A phenylalanine, set in a loop just beyond a short helix, marks one end of a surface site on the target, a DUF6197 family protein from Rhizobium ruizarguesonis. The site combines that helix with several loops, mixing nonpolar side chains with acidic and other polar ones. The binder was a helical minibinder of 81 residues.

Target sequence: MNPIRILHVLTQAQELIRDPEHWAKEAYYATACGKIATINTATCFCMAGAVRKVMGTGEDPLPALRILRSLLPNGTHDNTEGPILVWNDFPERTHDEVMELFDKAKELARANAA

Starting binder sequence: SLLYAYLYAKAGARMTFAAIDNEINRGAEAELARLSKRGDREGMREVREGKEAALSELVSARERKSASIDSRYEELKKALQ

Structure prediction before any mutation:
């Protein structure tokens, strides 16, 4: 996946959850009342869910998710997505922190495109 | 910590069920494409119905797994009080 596509995906994913009421914990895809939904019916998303929603079922989300993962603290896990899900779902996690992470991810994607 | 173990268990289950969901959808898409080329409308209907049934069972299994993880977490919290 080229850097310009990664930047686009991160930008669109952030827009899906820019309204705090559309940001979800403990689910990729949810309704406004917090019930689990499908990619096609959801109005609320966690960070990874938002990336996956933008990309759909036909595109590999890992390149974009790796940018987000690279900005998280080092942990004991080597995989890309698990730590993103845990960071998103941490009880004290705020929407402002999520927006800041996406802002930094976009900056990194822009730098990679240069 | 107990909180991190819980969060990773929930994330792992979520990733597992998402992978199964994706395989069900991709399998159905491939079969529908093949049946569409043959004009087999009844076969296509059967594939769509089978997909929806499988996805429905997956939702139930996911809910049971989530509840199991929640229950184990509550048991461990009580044991540490």
């Amino acid at each position: 996946m080229n850097p310009i596509r990664i930047l686009h995906v991160l930008t669109q994913a952030q827009e899906l959850i820019r309204d705090p009421e559309h940001w979800a914990k403990e689910a990729y895809y949810a309704t406004a009342c917090g019930k689990i939904a499908t990619i096609n019916t959801a109005t609320c998303f966690c960070m990874a869910g938002a990336v996956r929603k933008v990309m759909g079922t036909g595109e590999d989300p890992l390149p974009a998710l790796r940018i987000l993962r690279s900005l998280l603290p080092n942990g004991t896990h080597d995989n890309t997505e698990g730590p993103i899900l845990v960071w998103n779902d941490f009880p004290e996690r705020t929407h402002d922190e999520v927006m800041e992470l996406f802002d930094k991810a976009k900056e990194l994607a822009r730098a990679n495109a240069a | 910590s107990l909180l991190y173990a819980y969060l990773y268990a929930k994330a792992g289950a979520r990733m597992t069920f998402a992978a199964i969901d994706n395989e069900i959808n991709r399998g159905a898409e491939a079969e529908l494409a093949r049946l569409s080329k043959r004009g087999d409308r009844e076969g296509m209907r059967e594939v769509r119905e089978g997909k929806e049934a499988a996805l429905s069972e997956l939702v139930s299994a996911r809910e049971r797994k989530s509840a199991s993880i929640d229950s184990r977490y509550e048991e461990l919290k009580k044991a540490l009080q």

All structures and changes in binding described here were predicted, and none was measured.

At the start, the binder's first helix supplied most of the interface. Its Leu3, Tyr4 and Leu7 gathered around target Phe90, while Tyr8, Ala11 and Met15 lay along the target's short helix. Binder Lys10 and Arg14 formed salt bridges with target Glu26 and Asp89, respectively. Each round made one edit to the parent, meaning the best design so far, and was judged against it.

Round 1 made Arg62→His in the binder's second helix, and predicted affinity rose sharply. Both side chains rested against target Ile36, so the visible differences lay elsewhere. Binder Phe17 gained contact with target Tyr29 and Ile36, and binder Asp21 with Thr38, while binder Arg14 lost a hydrogen bond to the backbone of target Glu26. The compact histidine may have left room for the first helix to settle onto these loops. This design became the parent.

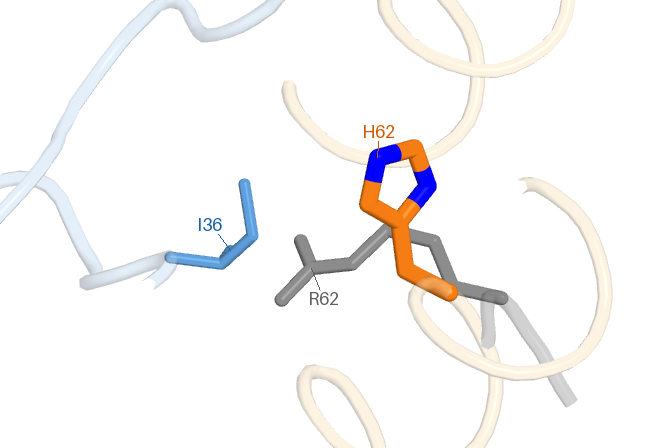
Arg62→His beside target Ile36, with the old side chain in gray, the new one in orange and the target residue in blue. Throughout, dashed lines are the polar contacts of just the one model drawn; the text goes by what most predictions agree on, which may be fewer bonds.

Round 2 tried Val59→Tyr, about a turn earlier on the second helix, and predicted affinity fell. Valine had sat against target Ile36, whereas tyrosine only grazed Ile36, Ala37 and Thr38. Binder Arg14 recovered its hydrogen bond, but the newly gained contacts of Phe17 and Asp21 disappeared. The large ring probably held the binder away from the loop.

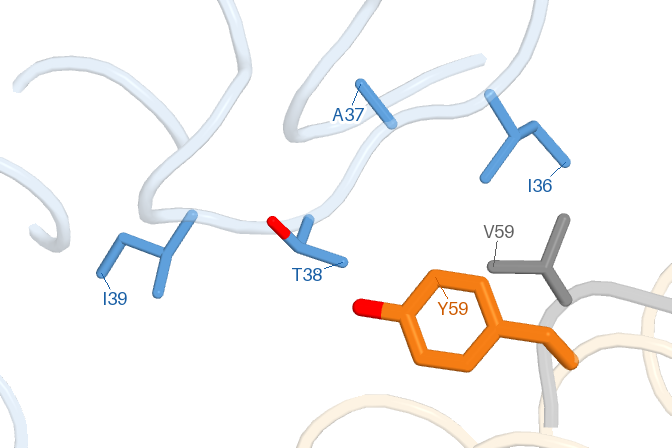
Val59→Tyr with target Ile36, Ala37, Thr38 and Ile39.

In round 3, Val59→Met was computed to be unfavorable. Methionine lay against target Ala37 and Thr38 instead of Ile36. Binder Glu63 picked up contact with Ile36, and binder Asn25 parted from target Thr57. Being nonpolar was apparently not enough here, and the short, branched shape of valine may have mattered too.

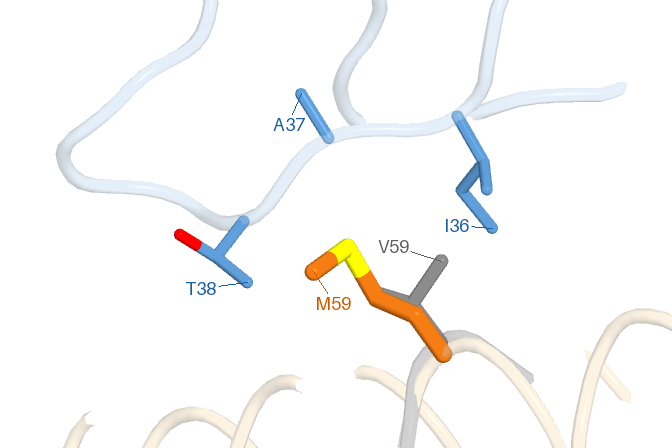
Val59→Met with target Ile36, Ala37 and Thr38.

Round 4 placed Glu29→Leu in the first helix, and predicted affinity stayed about the same. Glutamate had formed a hydrogen bond with target Thr57, and leucine found no lasting partner. Binder Asp70 also came near the like charge of target Glu26. The lost bond seems to have been worth little, as is common where water can substitute. The parent was kept.

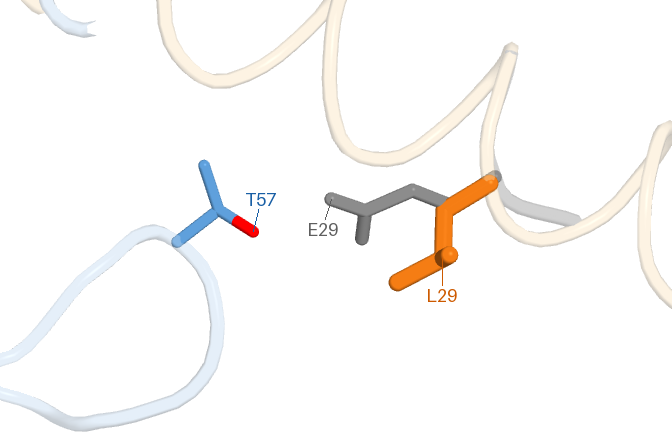
Glu29→Leu beside target Thr57.

The edit of round 5, Ala11→Val in the first helix, was expected to hurt binding. Either residue touched target Leu85, but with valine present, binder Met15 lost its contacts with target Glu81 and Gly82. Where two helices approach closely, added bulk can displace a neighbor, and that may have happened here. Valine also suits a helix less well than alanine does.

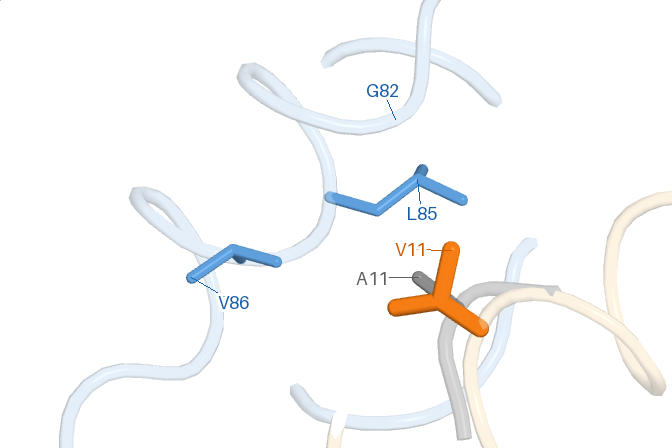
Ala11→Val with target Gly82, Leu85 and Val86.

With Leu55→Glu in round 6, predicted affinity was lower. This position on the second helix met target Thr38 both before and after, so the contacts alone did not explain the result. One possibility is that glutamate paid a price for partly shielding its charge from water, a cost that leucine avoids.

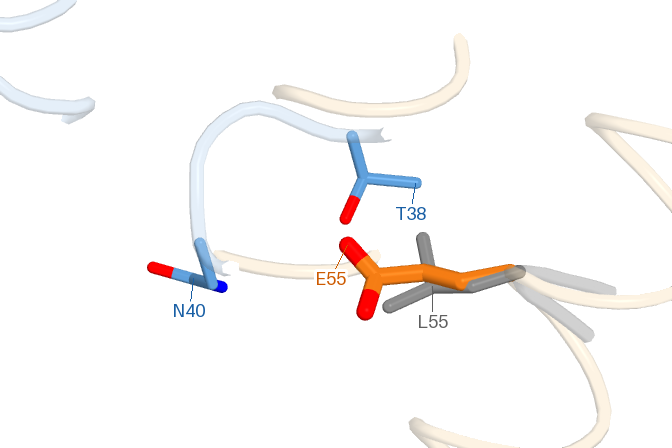
Leu55→Glu with target Thr38 and Asn40.

Round 7 made Phe17→Val in the middle of the first helix, and predicted affinity fell. The ring had spanned target Tyr29 and Ile36, while valine kept no regular contact. Binder Asp21 lost both its packing with target Thr38 and a hydrogen bond to the Ile39 backbone, and binder Asn22 left target Thr57. The Arg14 hydrogen bond returned, and binder Asp70 approached target Glu26. Valine was probably too short to anchor this stretch.

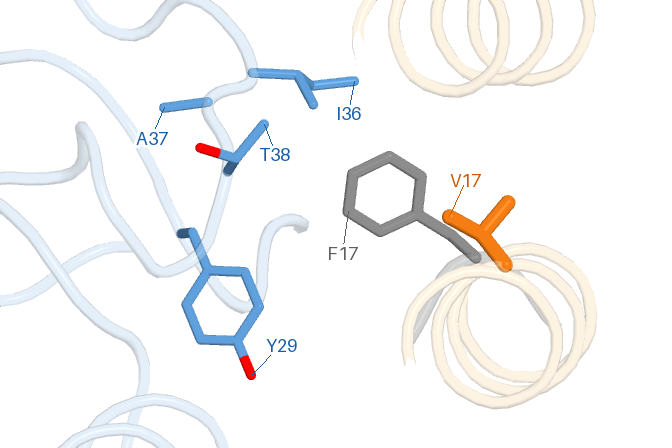
Phe17→Val with target Tyr29, Ile36, Ala37 and Thr38.

Phe17→Asp, in round 8, was computed to be unfavorable. Aspartate held on to neither target Tyr29 nor Ile36, and binder Asp21 again lost its links to Thr38 and the Ile39 backbone. A small, charged side chain is a poor substitute for an aromatic face against nonpolar groups, although the valine result suggested that charge was not the whole problem.

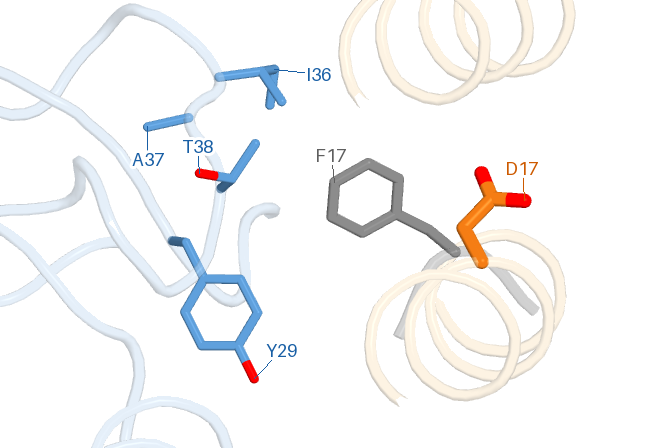
Phe17→Asp with target Tyr29, Ile36, Ala37 and Thr38.

Round 9 tested Val59→Ile, which left predicted affinity essentially unchanged. Contact moved from target Ile36 to Thr38, while binder Phe17 slipped off target Tyr29 and binder Asn25 off Thr57. Isoleucine branches next to the backbone just as valine does, which may be why it was tolerated where tyrosine and methionine were not. Valine stayed in the parent.

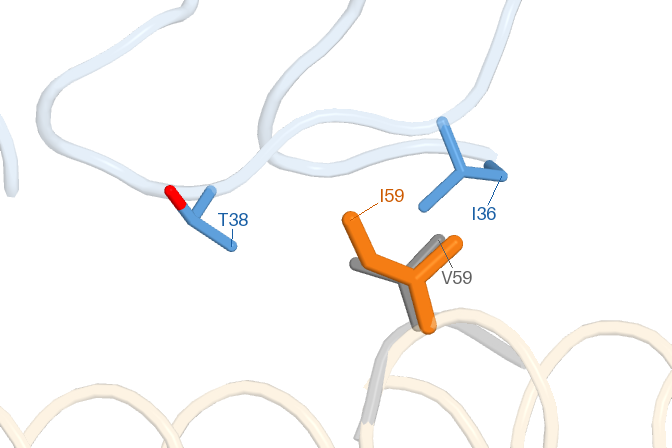
Val59→Ile with target Ile36 and Thr38.

In round 10, Ser56→Asp on the second helix was computed to be neutral. Neither residue engaged the target consistently, and no other contact changed. A position that stays out of the interface can often accept a charge with little consequence. The edit was not carried forward.

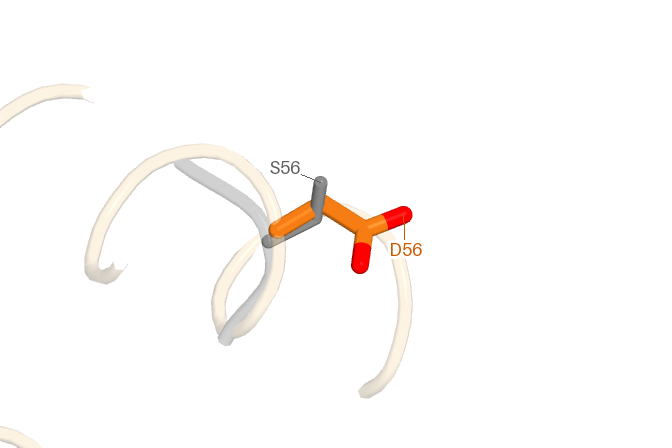
Ser56→Asp, with no target residue near enough to be drawn.

Round 11 made Glu29→Asp, and predicted affinity held level, leaving the parent in place. The shorter acid kept the charge but lost the hydrogen bond to target Thr57. Two chemically different replacements had now removed that bond at no evident cost, strengthening the inference that it was dispensable.

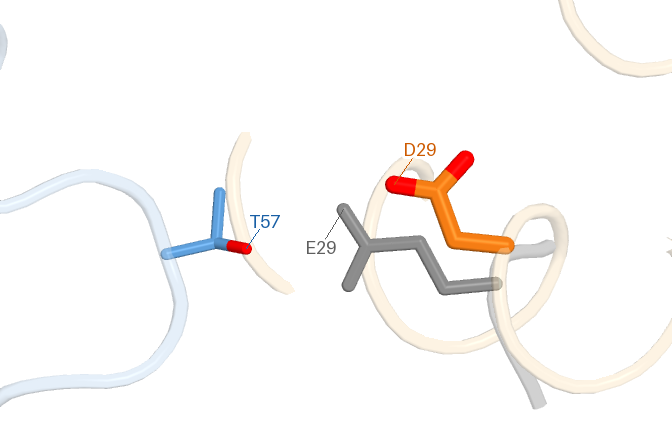
Glu29→Asp beside target Thr57.

Leu3→Asp, near the binder's N-terminus in round 12, was expected neither to help nor to hurt. In the parent, leucine leaned on target Pro91. Aspartate had no persistent contact, and binder Phe17 also lost touch with target Tyr29. Packing at this edge of the site appeared to contribute little. The parent retained its leucine.

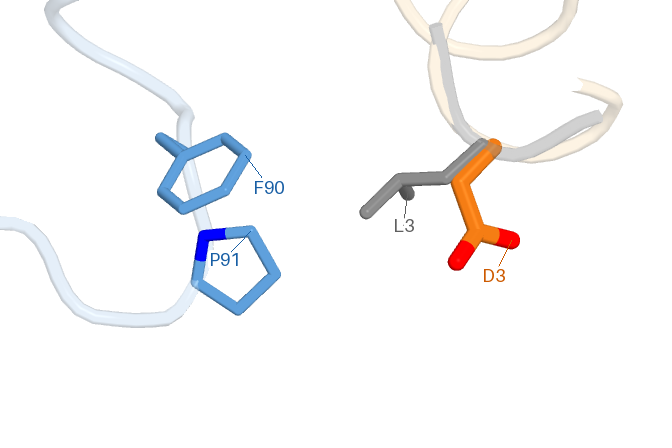
Leu3→Asp with target Phe90 and Pro91.

Round 13 introduced Lys10→Arg in the first helix, and predicted affinity was lower. Both residues formed a salt bridge with target Glu26, so the contacts offered no explanation. The broad, flat charged group of arginine may have fitted less comfortably than the small tip of lysine. Keeping a charge does not guarantee an equivalent interaction.

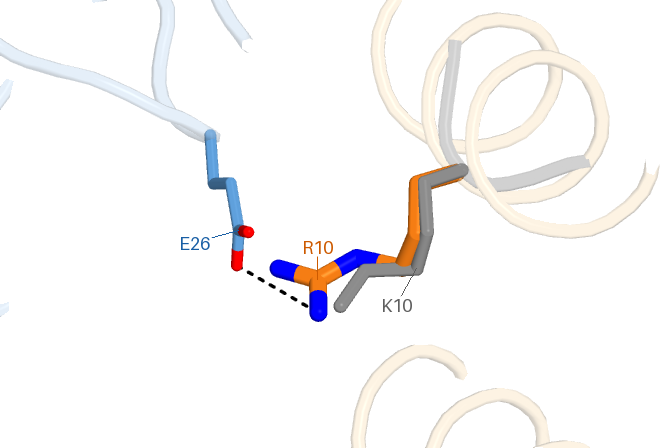
Lys10→Arg beside target Glu26.

In round 14, Phe17→Thr was expected to hurt binding. Threonine gave up the contacts with target Tyr29 and Ile36, binder Asp21 separated from Thr38 and the Ile39 backbone, and binder Arg14 lost contact with target Ala27. Nonpolar, charged and polar replacements had all fared worse, pointing to the missing ring and its reach as the likely common cause.

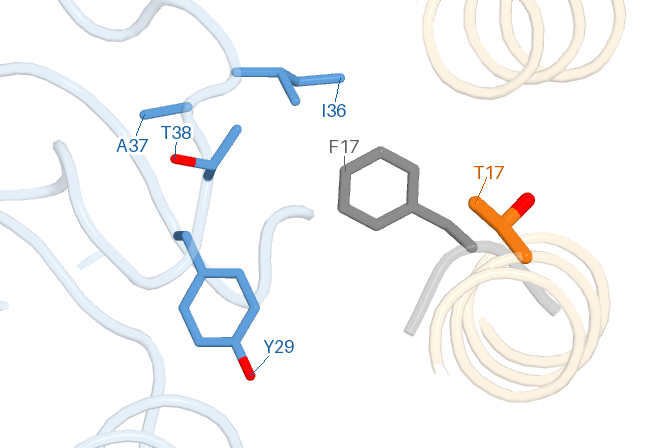
Phe17→Thr with target Tyr29, Ile36, Ala37 and Thr38.

Round 15 made Arg14→Met in the first helix, and predicted affinity rose. Arginine had lain along target Glu26, Ala27 and Tyr28 while forming a salt bridge with Asp89. Methionine kept that packing, surrendered the bridge and added contact with target Leu85. Binder Tyr6 gained a hydrogen bond to target Glu26, although binder Asp70 also drew near that acid. A flexible, nonpolar chain plausibly filled the space between loop and helix without the cost of burying a charge. This design, carrying both His62 and Met14, became the parent.

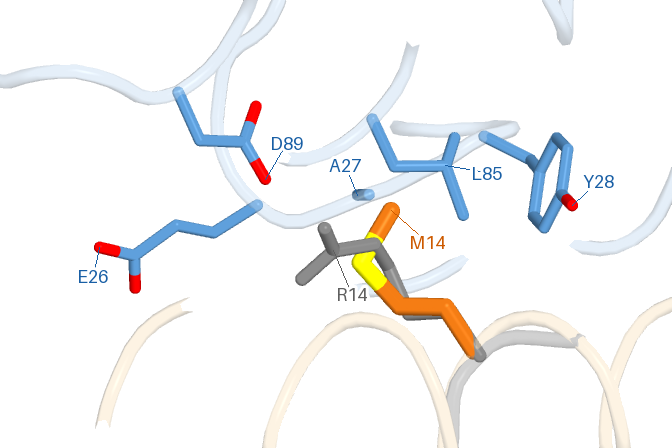
Arg14→Met with target Glu26, Ala27, Tyr28, Leu85 and Asp89.

With Tyr8→Trp in round 16, predicted affinity was about the same. Tyrosine, on the first helix, had touched target Val86, and tryptophan extended to Gly82 and Pro83 as well. However, binder Met15 lost target Glu81 and binder Phe17 lost Tyr29. The local gain may have been offset by these losses, and the edit was not kept.

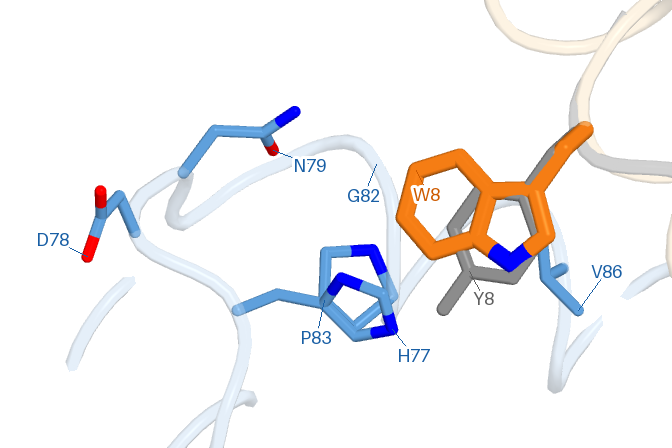
Tyr8→Trp with nearby target residues, including Gly82, Pro83 and Val86.

Round 17 applied Phe17→Val to the parent containing Met14, and predicted affinity fell. Here phenylalanine had reached target Tyr29, Ile36 and Thr38, and valine maintained none of those contacts. This time binder Asp21 kept its interactions, suggesting that the ring mattered for its own packing, beyond any support it gave a neighbor.

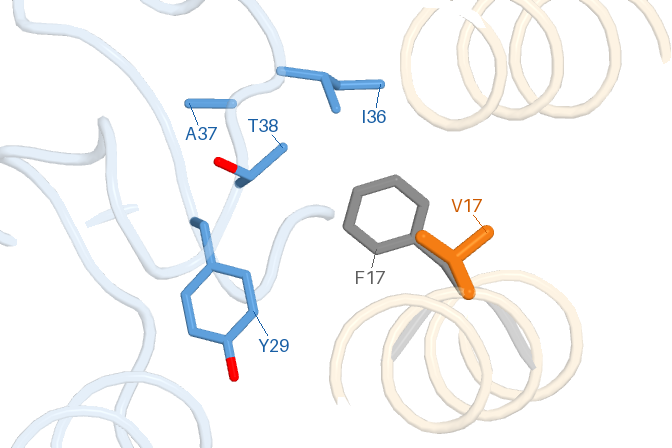
Phe17→Val with target Tyr29, Ile36, Ala37 and Thr38.

In round 18, Asp21→Ile on the first helix was computed to be unfavorable. Aspartate had nestled against target Thr38 and Ile39 and formed a hydrogen bond with the Ile39 backbone. Isoleucine touched Tyr29 and Thr38, but its side chain could make no such bond. Binder Tyr6 also lost its bond to target Glu26, Phe17 its contact with Tyr29, and Asn22 its contact with Thr57. The loop backbone probably needed a polar partner, and isoleucine may also have competed with Phe17 for space.

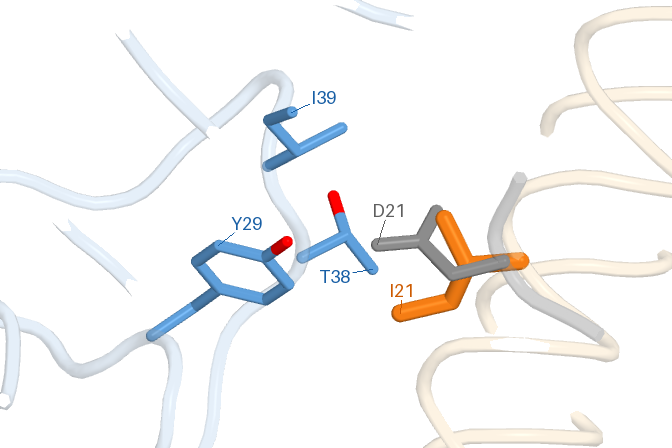
Asp21→Ile with target Tyr29, Thr38 and Ile39.

The best design overall was the one from round 15, Arg14→Met/Arg62→His. Its predicted affinity was far higher than that of the starting binder, and its interface was modelled with confidence.

Final binder sequence: SLLYAYLYAKAGAMMTFAAIDNEINRGAEAELARLSKRGDREGMREVREGKEAALSELVSAHERKSASIDSRYEELKKALQ

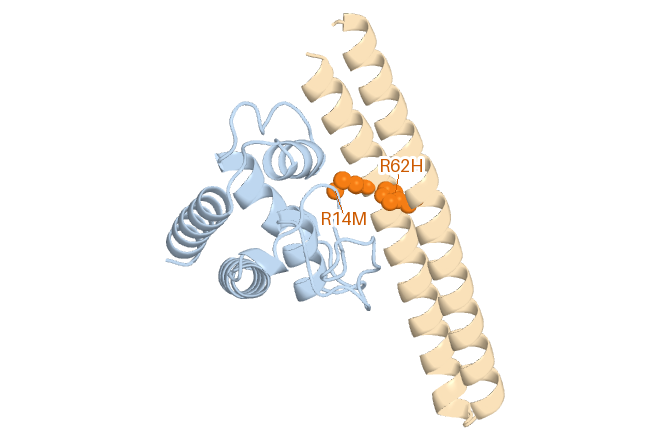
The whole final complex, with the target in pale blue, the binder in pale orange and the side chains of Arg14→Met/Arg62→His as orange spheres.

Against this target, the predictions favored a long first helix running from the target's Phe90 region, past Leu85, to the loops bearing Tyr29 and Ile36. Along that binder helix, they preferred lysine at position 10 opposite target Glu26, a small alanine at 11 against Leu85, and a nonpolar methionine at 14 between Leu85 and Tyr28. Further along, they favored an aromatic ring at 17 over target Tyr29 and Ile36, and an aspartate at 21 able to bond to the Ile39 backbone. Binder Tyr4 and Leu7 covered target Val86 and Phe90, but were never varied.

On the binder's second helix, the predictions favored a nonpolar leucine at 55 against target Thr38, a compact branched residue at 59, and above all histidine in place of arginine at 62, beside target Ile36. Binder positions 3, 8, 29 and 56 tolerated the replacements tried without gaining from them. The choices computed to be unfavorable were arginine at 10, 14 or 62, added bulk at 11, a short side chain at 17, a nonpolar replacement at 21, an acid at 55, and a long or aromatic side chain at 59.